Researcher: This site on the alphaproteobacterial large ribosomal subunit protein uL23 mixes hydrophobic side chains with positive charges and exposed backbone. A binder has to cover the greasy parts while giving the polar groups partners in place of water.

The target sequence is: MSKKKEEMKIAGKHYEMIRKPIITEKSMKGSEFGHVTFQVPLDANKTEIKEAVEALFKVTVLSVNTVVVKGKVKSFRGVQGKRSDYKKAIVKLAEGNSIDITVGV

The starting 87-residue minibinder is: SEEKRRLVREYVDAFIEVVERMEGLEEEEIELAKSILEMAKNGGNYEEIRIKMIILLFDLMQRPEYAIYFDEMDEIIDFLYDVIESQ

In silico complex, binder last:
């Protein structure tokens, strides 16, 4: 049987969906409830994020919640600037799933 | 592409240097760091390297004793994203 199941290959789009983890006290507390939080492109939708997380980290995603965080004007040492808006994705993993070191190998 | 390879290697080296300052790393953490460095040396897939770096950071952030390093590692990964996806 030569059925080539075109598995969801990891594509460049998947890599682009996941910019970096968000590391805050809140996001780390969320990991106790099976949530992981990433910064994603502003135009990413929930389906794209779910597919990317599942493909890249080999996990099952139950849900994705997204929040656009507005940039704020900040002044530091006389420099005033507005940080860019960004989107964060709070991803709930299925029971027993986690992003841990064994996923990286 | 040669400049991109050099920049990727530079940021991977910087990330690994941060990890190397940590005490008490577990063998799996050391093995992943070595794998990341080997891939960068051998011209491996840059996007896979970046995802491995993210996985290692997720693992290390579970240990509050490393918190003083998180901002630097976060900045490196963030900047590496721009390098890789700028083309």
């Amino acid at each position: 049987m030569s059925k080539k199941k075109e598995e969801m290959k990891i594509a460049g789009k998947h890599y682009e969906m996941i910019r970096k983890p968000i590391i805050t006290e809140k996001s780390m507390k969320g990991s106790e409830f099976g949530h992981v939080t990433f910064q994603v492109p502003l135009d990413a939708n929930k389906t794209e994020i779910k597919e990317a997380v599942e493909a890249l980290f080999k996990v099952t995603v139950l849900s994705v919640n997204t929040v656009v965080v507005k940039g704020k004007v900040k002044s530091f040492r006389g420099v005033q600037g507005k940080r860019s808006d960004y989107k964060k994705a709070i991803v709930k993993l299925a029971e027993g799933n986690s992003i841990d070191i064994t996923v990286g190998v | 592409s040669e400049e991109k390879r050099r920049l990727v290697r530079e940021y991977v080296d910087a990330f690994i240097e941060v990890v190397e300052r940590m005490e008490g790393l577990e063998e799996e953490e050391i093995e992943l760091a070595k794998s990341i460095l080997e891939m960068a040396k051998n011209g491996g897939n840059y996007e896979e390297i970046r995802i491995k770096m993210i996985i290692l950071l997720f693992d290390l952030m579970q240990r509050p004793e490393y918190a003083i390093y998180f901002d630097e590692m976060d900045e490196i990964i963030d900047f590496l994203y721009d390098v890789i996806e700028s083309q």

Modeller: Every effect on binding described here, like every structure, comes from computation rather than experiment.

Researcher: Does the D59N mutant, in the binder's third helix, enhance binding?

Modeller: Yes, it enhances predicted binding. Asn59 keeps the aspartate's contact with target Ile101 and adds a hydrogen bond to the backbone of target Ile99, while binder Gln62 gains one to target Ser31. An amide can donate to backbone where a carboxylate cannot, which may explain the gain. D59N enters the parent sequence, the baseline for the next change.

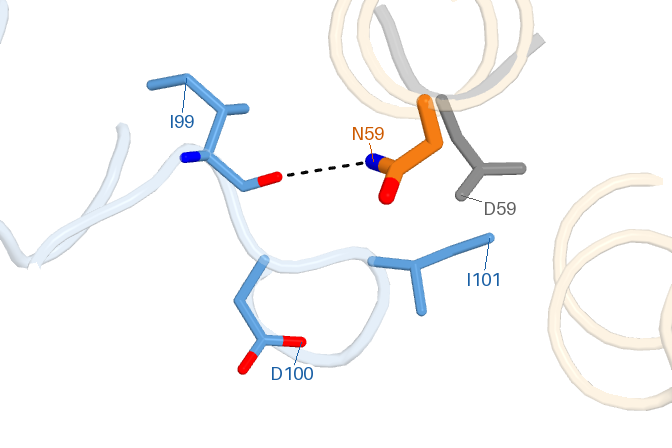
D59N beside target Ile99, Asp100 and Ile101, with the old side chain gray, the new one orange and target residues blue. The close-ups each come from a single predicted structure, whose polar contacts are dashed; the text goes by what most predictions agree on, which may be fewer bonds.

Researcher: If F58L were made next door, would the binder lose grip?

Modeller: No, its modelled grip would tighten. In the parent sequence, Phe58 touches target Val36 and Ile99. Leucine also reaches target Pro21 and Phe38, as phenylalanine does in the starting design. The smaller side chain probably fits this hydrophobic patch more comfortably. F58L is kept.

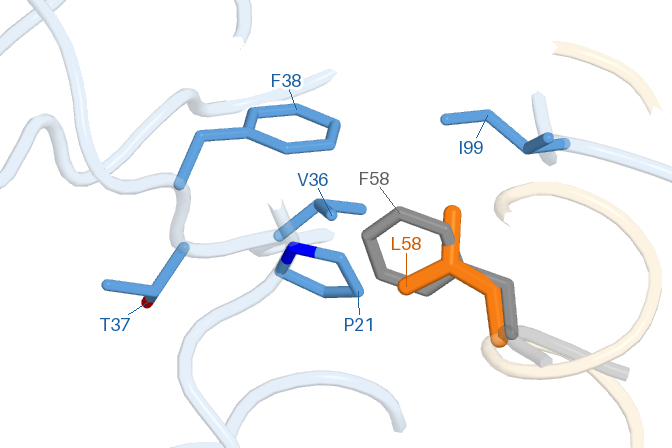
F58L with target Pro21, Val36, Phe38 and Ile99.

Researcher: Is E47Q, earlier in that helix, going to bind worse?

Modeller: No, about equally, by prediction. Both side chains rest against target Tyr15, so the charge seems dispensable. Glu47 stays.

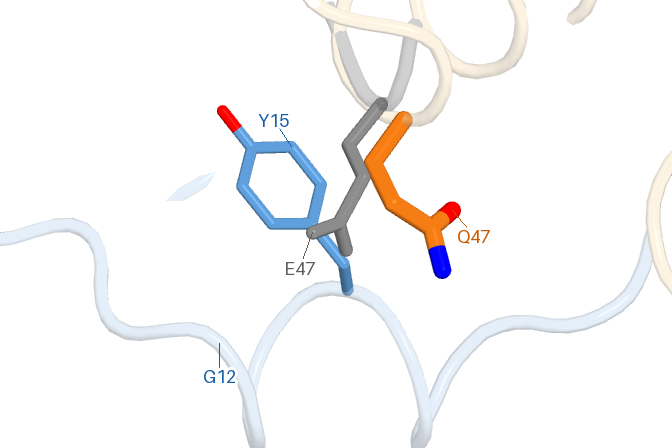
E47Q with target Gly12 and Tyr15.

Researcher: Does Q62K, toward the helix's other end, enhance binding?

Modeller: No, predicted binding is essentially unaltered. Lysine gives up the hydrogen bond to target Ser31 and only grazes target Ile99, suggesting that bond contributes little. Gln62 stays.

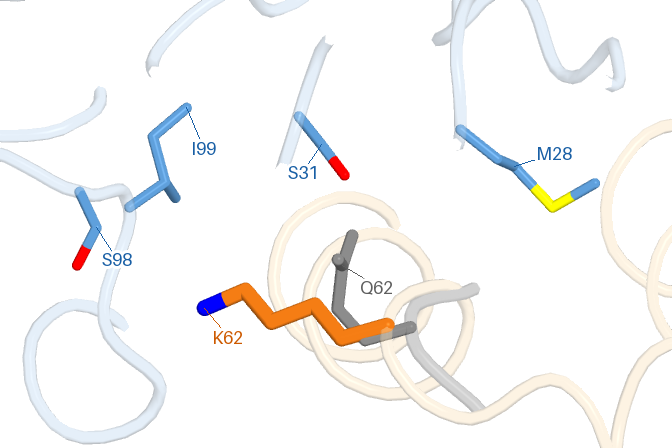
Q62K with target Met28, Ser31 and Ile99.

Researcher: Would E85M, in the fourth helix, loosen the grip?

Modeller: No, the computed grip stays about the same. Methionine still touches target Glu16 and removes a pairing of like charges, but that repulsion appears to cost little. The change is dropped.

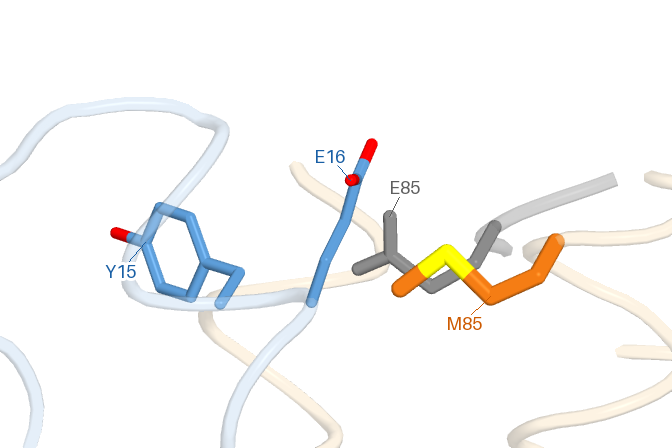
E85M with target Tyr15 and Glu16.

Researcher: Is the third-helix mutant I51F going to bind worse?

Modeller: Yes, worse in the prediction. Phenylalanine keeps isoleucine's contacts with target Tyr15, Leu56 and Phe57 and adds Val103. However, binder Ile55 loses target Ile99 and Val103, and binder Leu58 loses target Val36. The ring probably disrupts its neighbours' packing, so Ile51 stays.

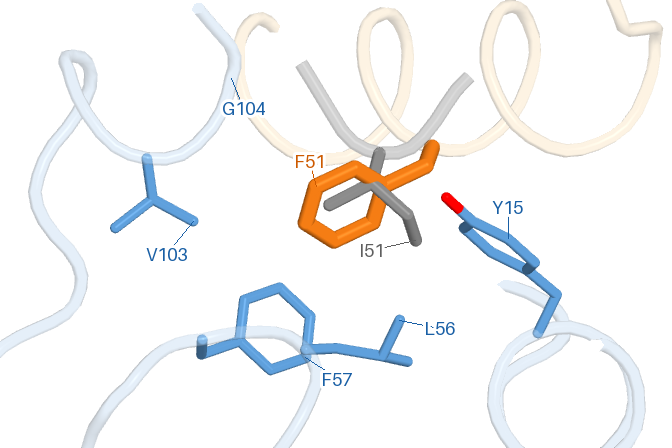
I51F with target Tyr15, Leu56, Phe57 and Val103.

Researcher: Does M61V, in the same helix, improve binding?

Modeller: No, modelled binding is about level. Methionine spans target Ile23 and Met28, whereas the shorter valine reaches only Ile23. The extra reach seems optional, and the parent sequence stands.

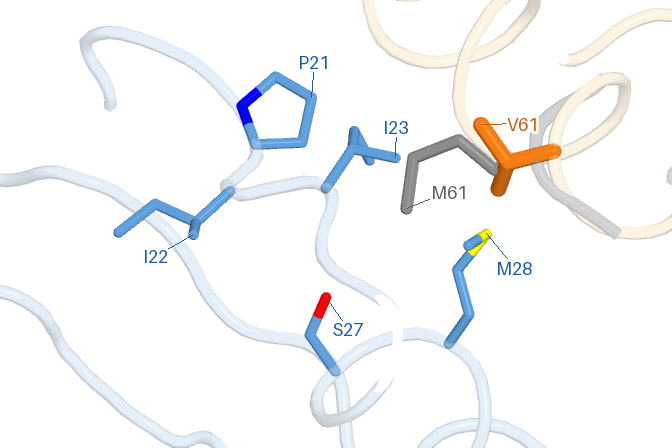
M61V with target Ile23 and Met28.

Researcher: If E85H were made, would the binder lose grip?

Modeller: No, its expected grip is much the same. Histidine lies against target Glu16 as glutamate does, and removing the negative charge again brings no clear benefit. Glu85 stays.

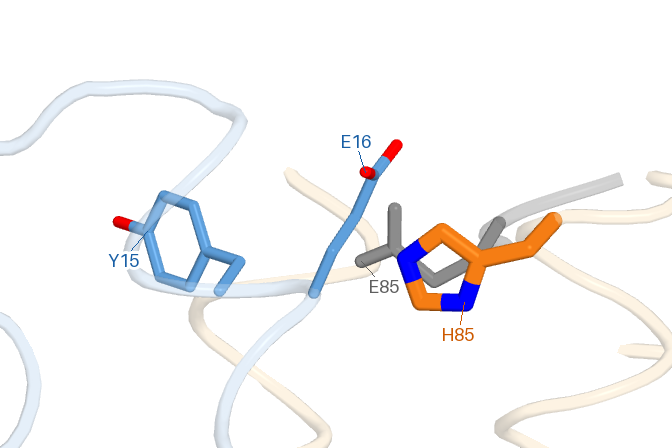
E85H with target Tyr15 and Glu16.

Researcher: Is E28I, in the second helix, going to bind worse?

Modeller: No, it is predicted to bind about equally. Isoleucine keeps the contact with target Ile101 and adds Val105, but binder Ile55 loses its packing with target Ile99, and binder Asn59 its hydrogen bond there. Gains and losses may cancel, and the change is left out.

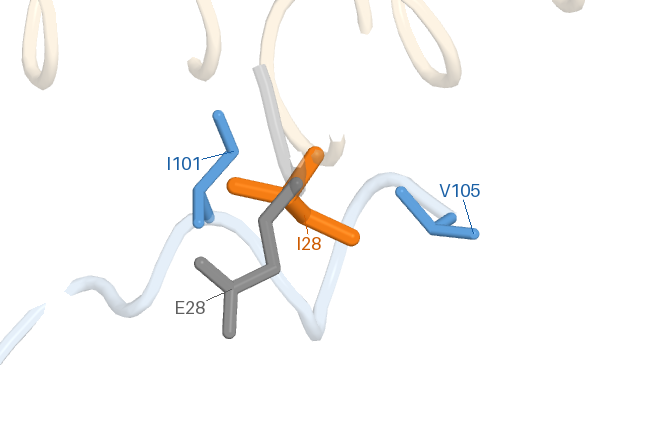
E28I with target Ile101 and Val105.

Researcher: Does R50K, in the third helix, enhance binding?

Modeller: No, it greatly reduces predicted binding. Arg50 hydrogen-bonds to the backbone of target Tyr15, Ile18 and Arg19. Lysine misses Arg19, and binder Asp78 loses its salt bridge and backbone hydrogen bond to that same residue. Charge alone seems insufficient: arginine's broad guanidinium can bridge backbone groups that a lone amine cannot. Arg50 stays.

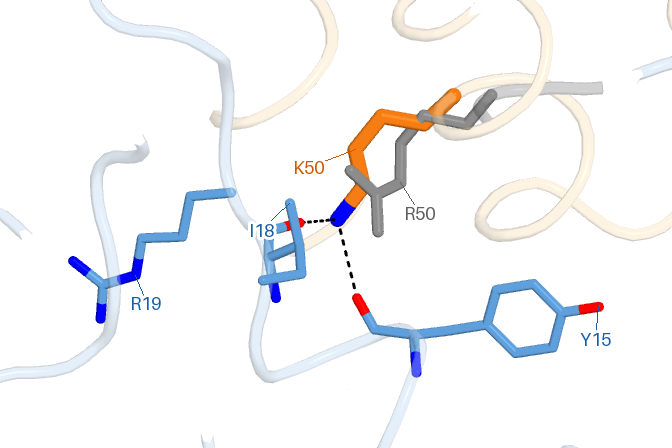
R50K with target Tyr15, Ile18 and Arg19.

Researcher: Would D74W, in the fourth helix, cost the binder grip?

Modeller: Yes, its computed grip would loosen sharply. Asp74 forms a salt bridge with target Lys20. Tryptophan still touches Lys20, reaches target Ile23 and hydrogen-bonds to the backbone of target Pro21. Binder Asp78 takes over the salt bridge but loses its backbone hydrogen bond with target Arg19. These contacts do not explain so large a loss, though the ring's bulk might. The change is discarded.

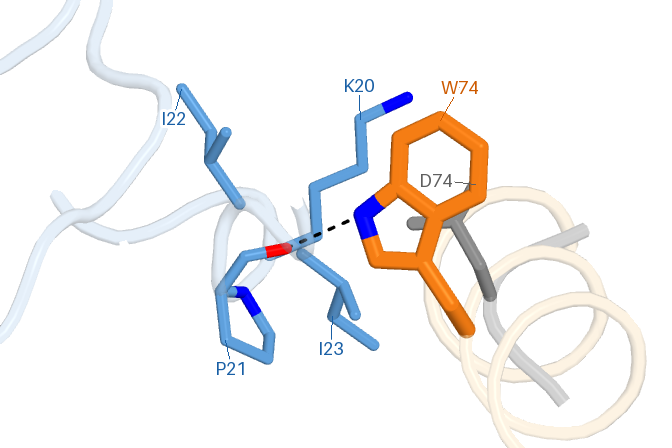
D74W with target Lys20, Pro21 and Ile23.

Researcher: Is E85A going to bind worse?

Modeller: No, about equally in the model. Alanine gives up the contact with target Glu16 and finds no lasting replacement, so this position apparently contributes little. The parent sequence is unchanged.

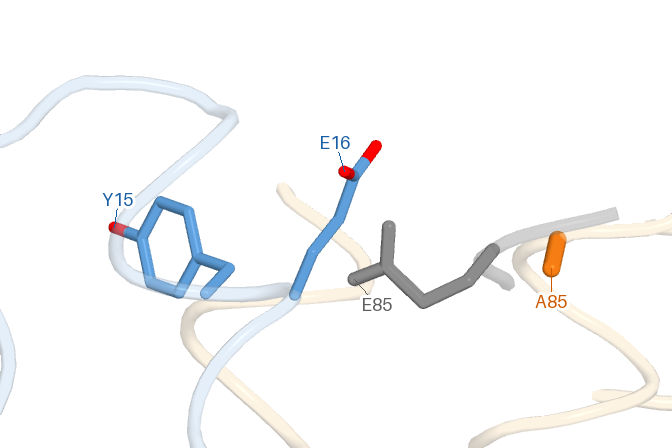
E85A with target Tyr15 and Glu16.

Researcher: Does the D74Y mutant strengthen binding?

Modeller: No, predicted binding falls steeply. Tyrosine replaces the salt bridge to target Lys20 with a hydrogen bond and spreads onto target Pro21 and Ile23. As with tryptophan, added contact accompanies a poorer result, suggesting that large rings fit badly here. The change is dropped.

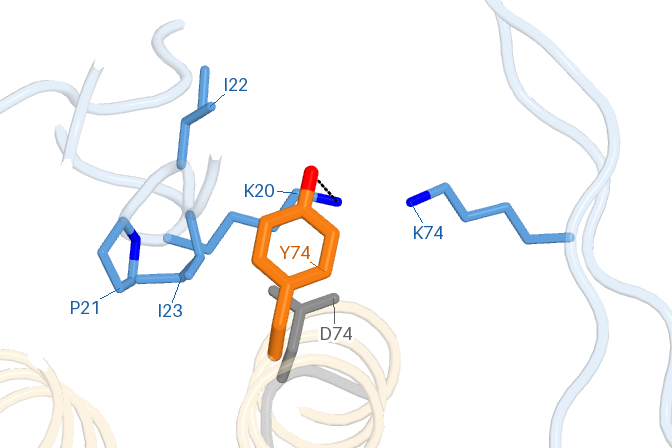
D74Y with target Lys20, Pro21 and Ile23.

Researcher: If E28K were made, would the grip loosen?

Modeller: No, the predicted grip holds about steady. Lysine keeps the contact with target Ile101 and adds Thr102. Even charge reversal seems tolerated here, but without a gain, Glu28 stays.

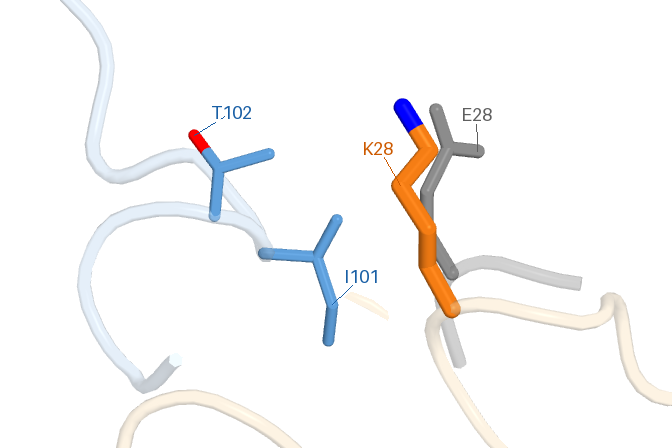
E28K with target Ile101 and Thr102.

Researcher: Is D74N going to bind the target worse?

Modeller: No, better, by prediction. Asparagine gives up the salt bridge but stays against target Lys20, adds Ile23 and hydrogen-bonds to the backbone of target Pro21, while binder Asp78 pairs with Lys20. Tryptophan makes those same contacts, so the likely advantage is making them with a small polar side chain. D74N joins the parent sequence.

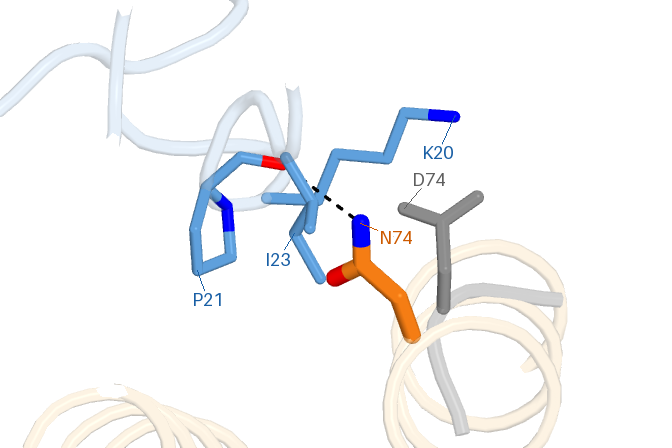
D74N with target Lys20, Pro21 and Ile23.

Researcher: Does K52A, in the third helix, enhance binding?

Modeller: No, computed binding is about the same. Lysine hydrogen-bonds to the backbone of target Gly104, which alanine merely brushes. Binder Asn59 also loses a bond that it makes to the backbone of target Ile101 in the parent sequence. Neither bond appears essential, and Lys52 stays.

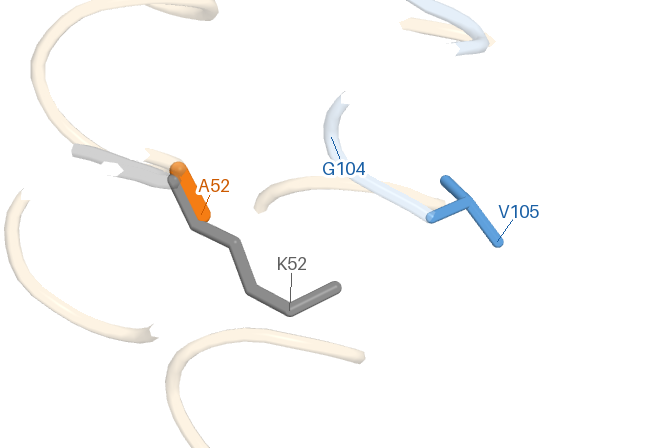
K52A with target Gly104 and Val105.

Researcher: Would L56I, a turn further along, weaken the grip?

Modeller: No, the expected grip is about unchanged. Either isomer only skims target Ile101. Binder Glu29 gains contact with that residue while binder Asn59 loses its hydrogen bond to it, with no evident net effect. Leu56 stays.

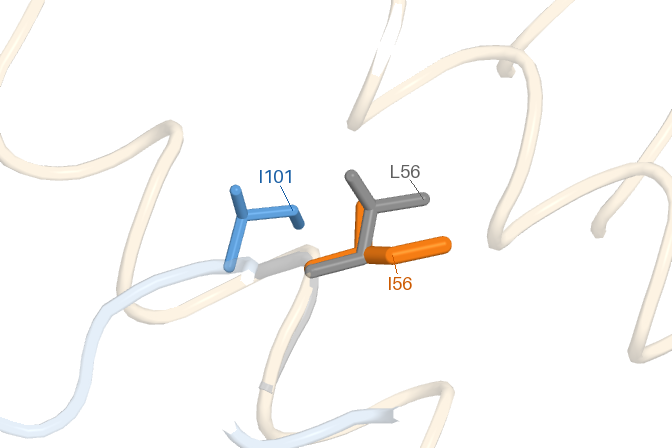
L56I with target Ile101.

Researcher: Which design comes out best overall?

Modeller: D59N+F58L+D74N, which has a confidently modelled interface and is predicted to bind far better than the start.

Its sequence is: SEEKRRLVREYVDAFIEVVERMEGLEEEEIELAKSILEMAKNGGNYEEIRIKMIILLLNLMQRPEYAIYFDEMNEIIDFLYDVIESQ

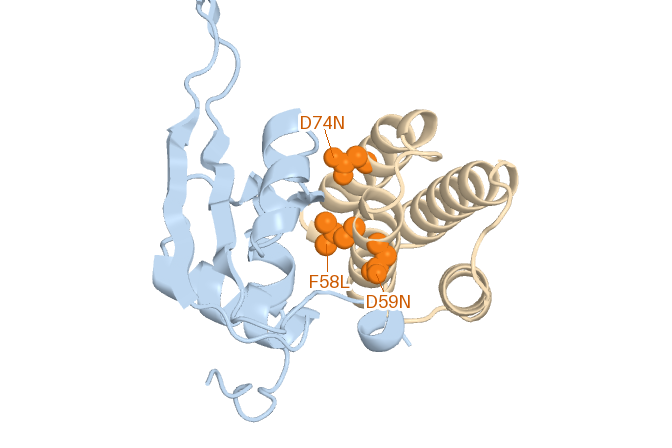
The whole final complex, with the target pale blue, the binder pale orange and the side chains of D59N+F58L+D74N as orange spheres.

Researcher: What does this target want from a binder?

Modeller: The predictions favor aliphatic side chains along the third helix. Binder Ile51, Ile54, Ile55 and Leu58 cover the hydrophobic surface around target Pro21, Phe57 and Ile99, and phenylalanine does less well at both 51 and 58.

Around that core, they favor hydrogen-bond donors facing the target's backbone: arginine at binder position 50, and asparagine over aspartate at 59 and 74. Binder Asp78 and Asp82 supply the negative charge near target Arg19 and Lys20, though no mutant tests them.

The changes tried at binder positions 28, 47, 52, 56, 61, 62 and 85 make little predicted difference. The ones to avoid most are lysine at 50 and large aromatic rings at 74, where touching more of the target comes with much weaker predicted binding.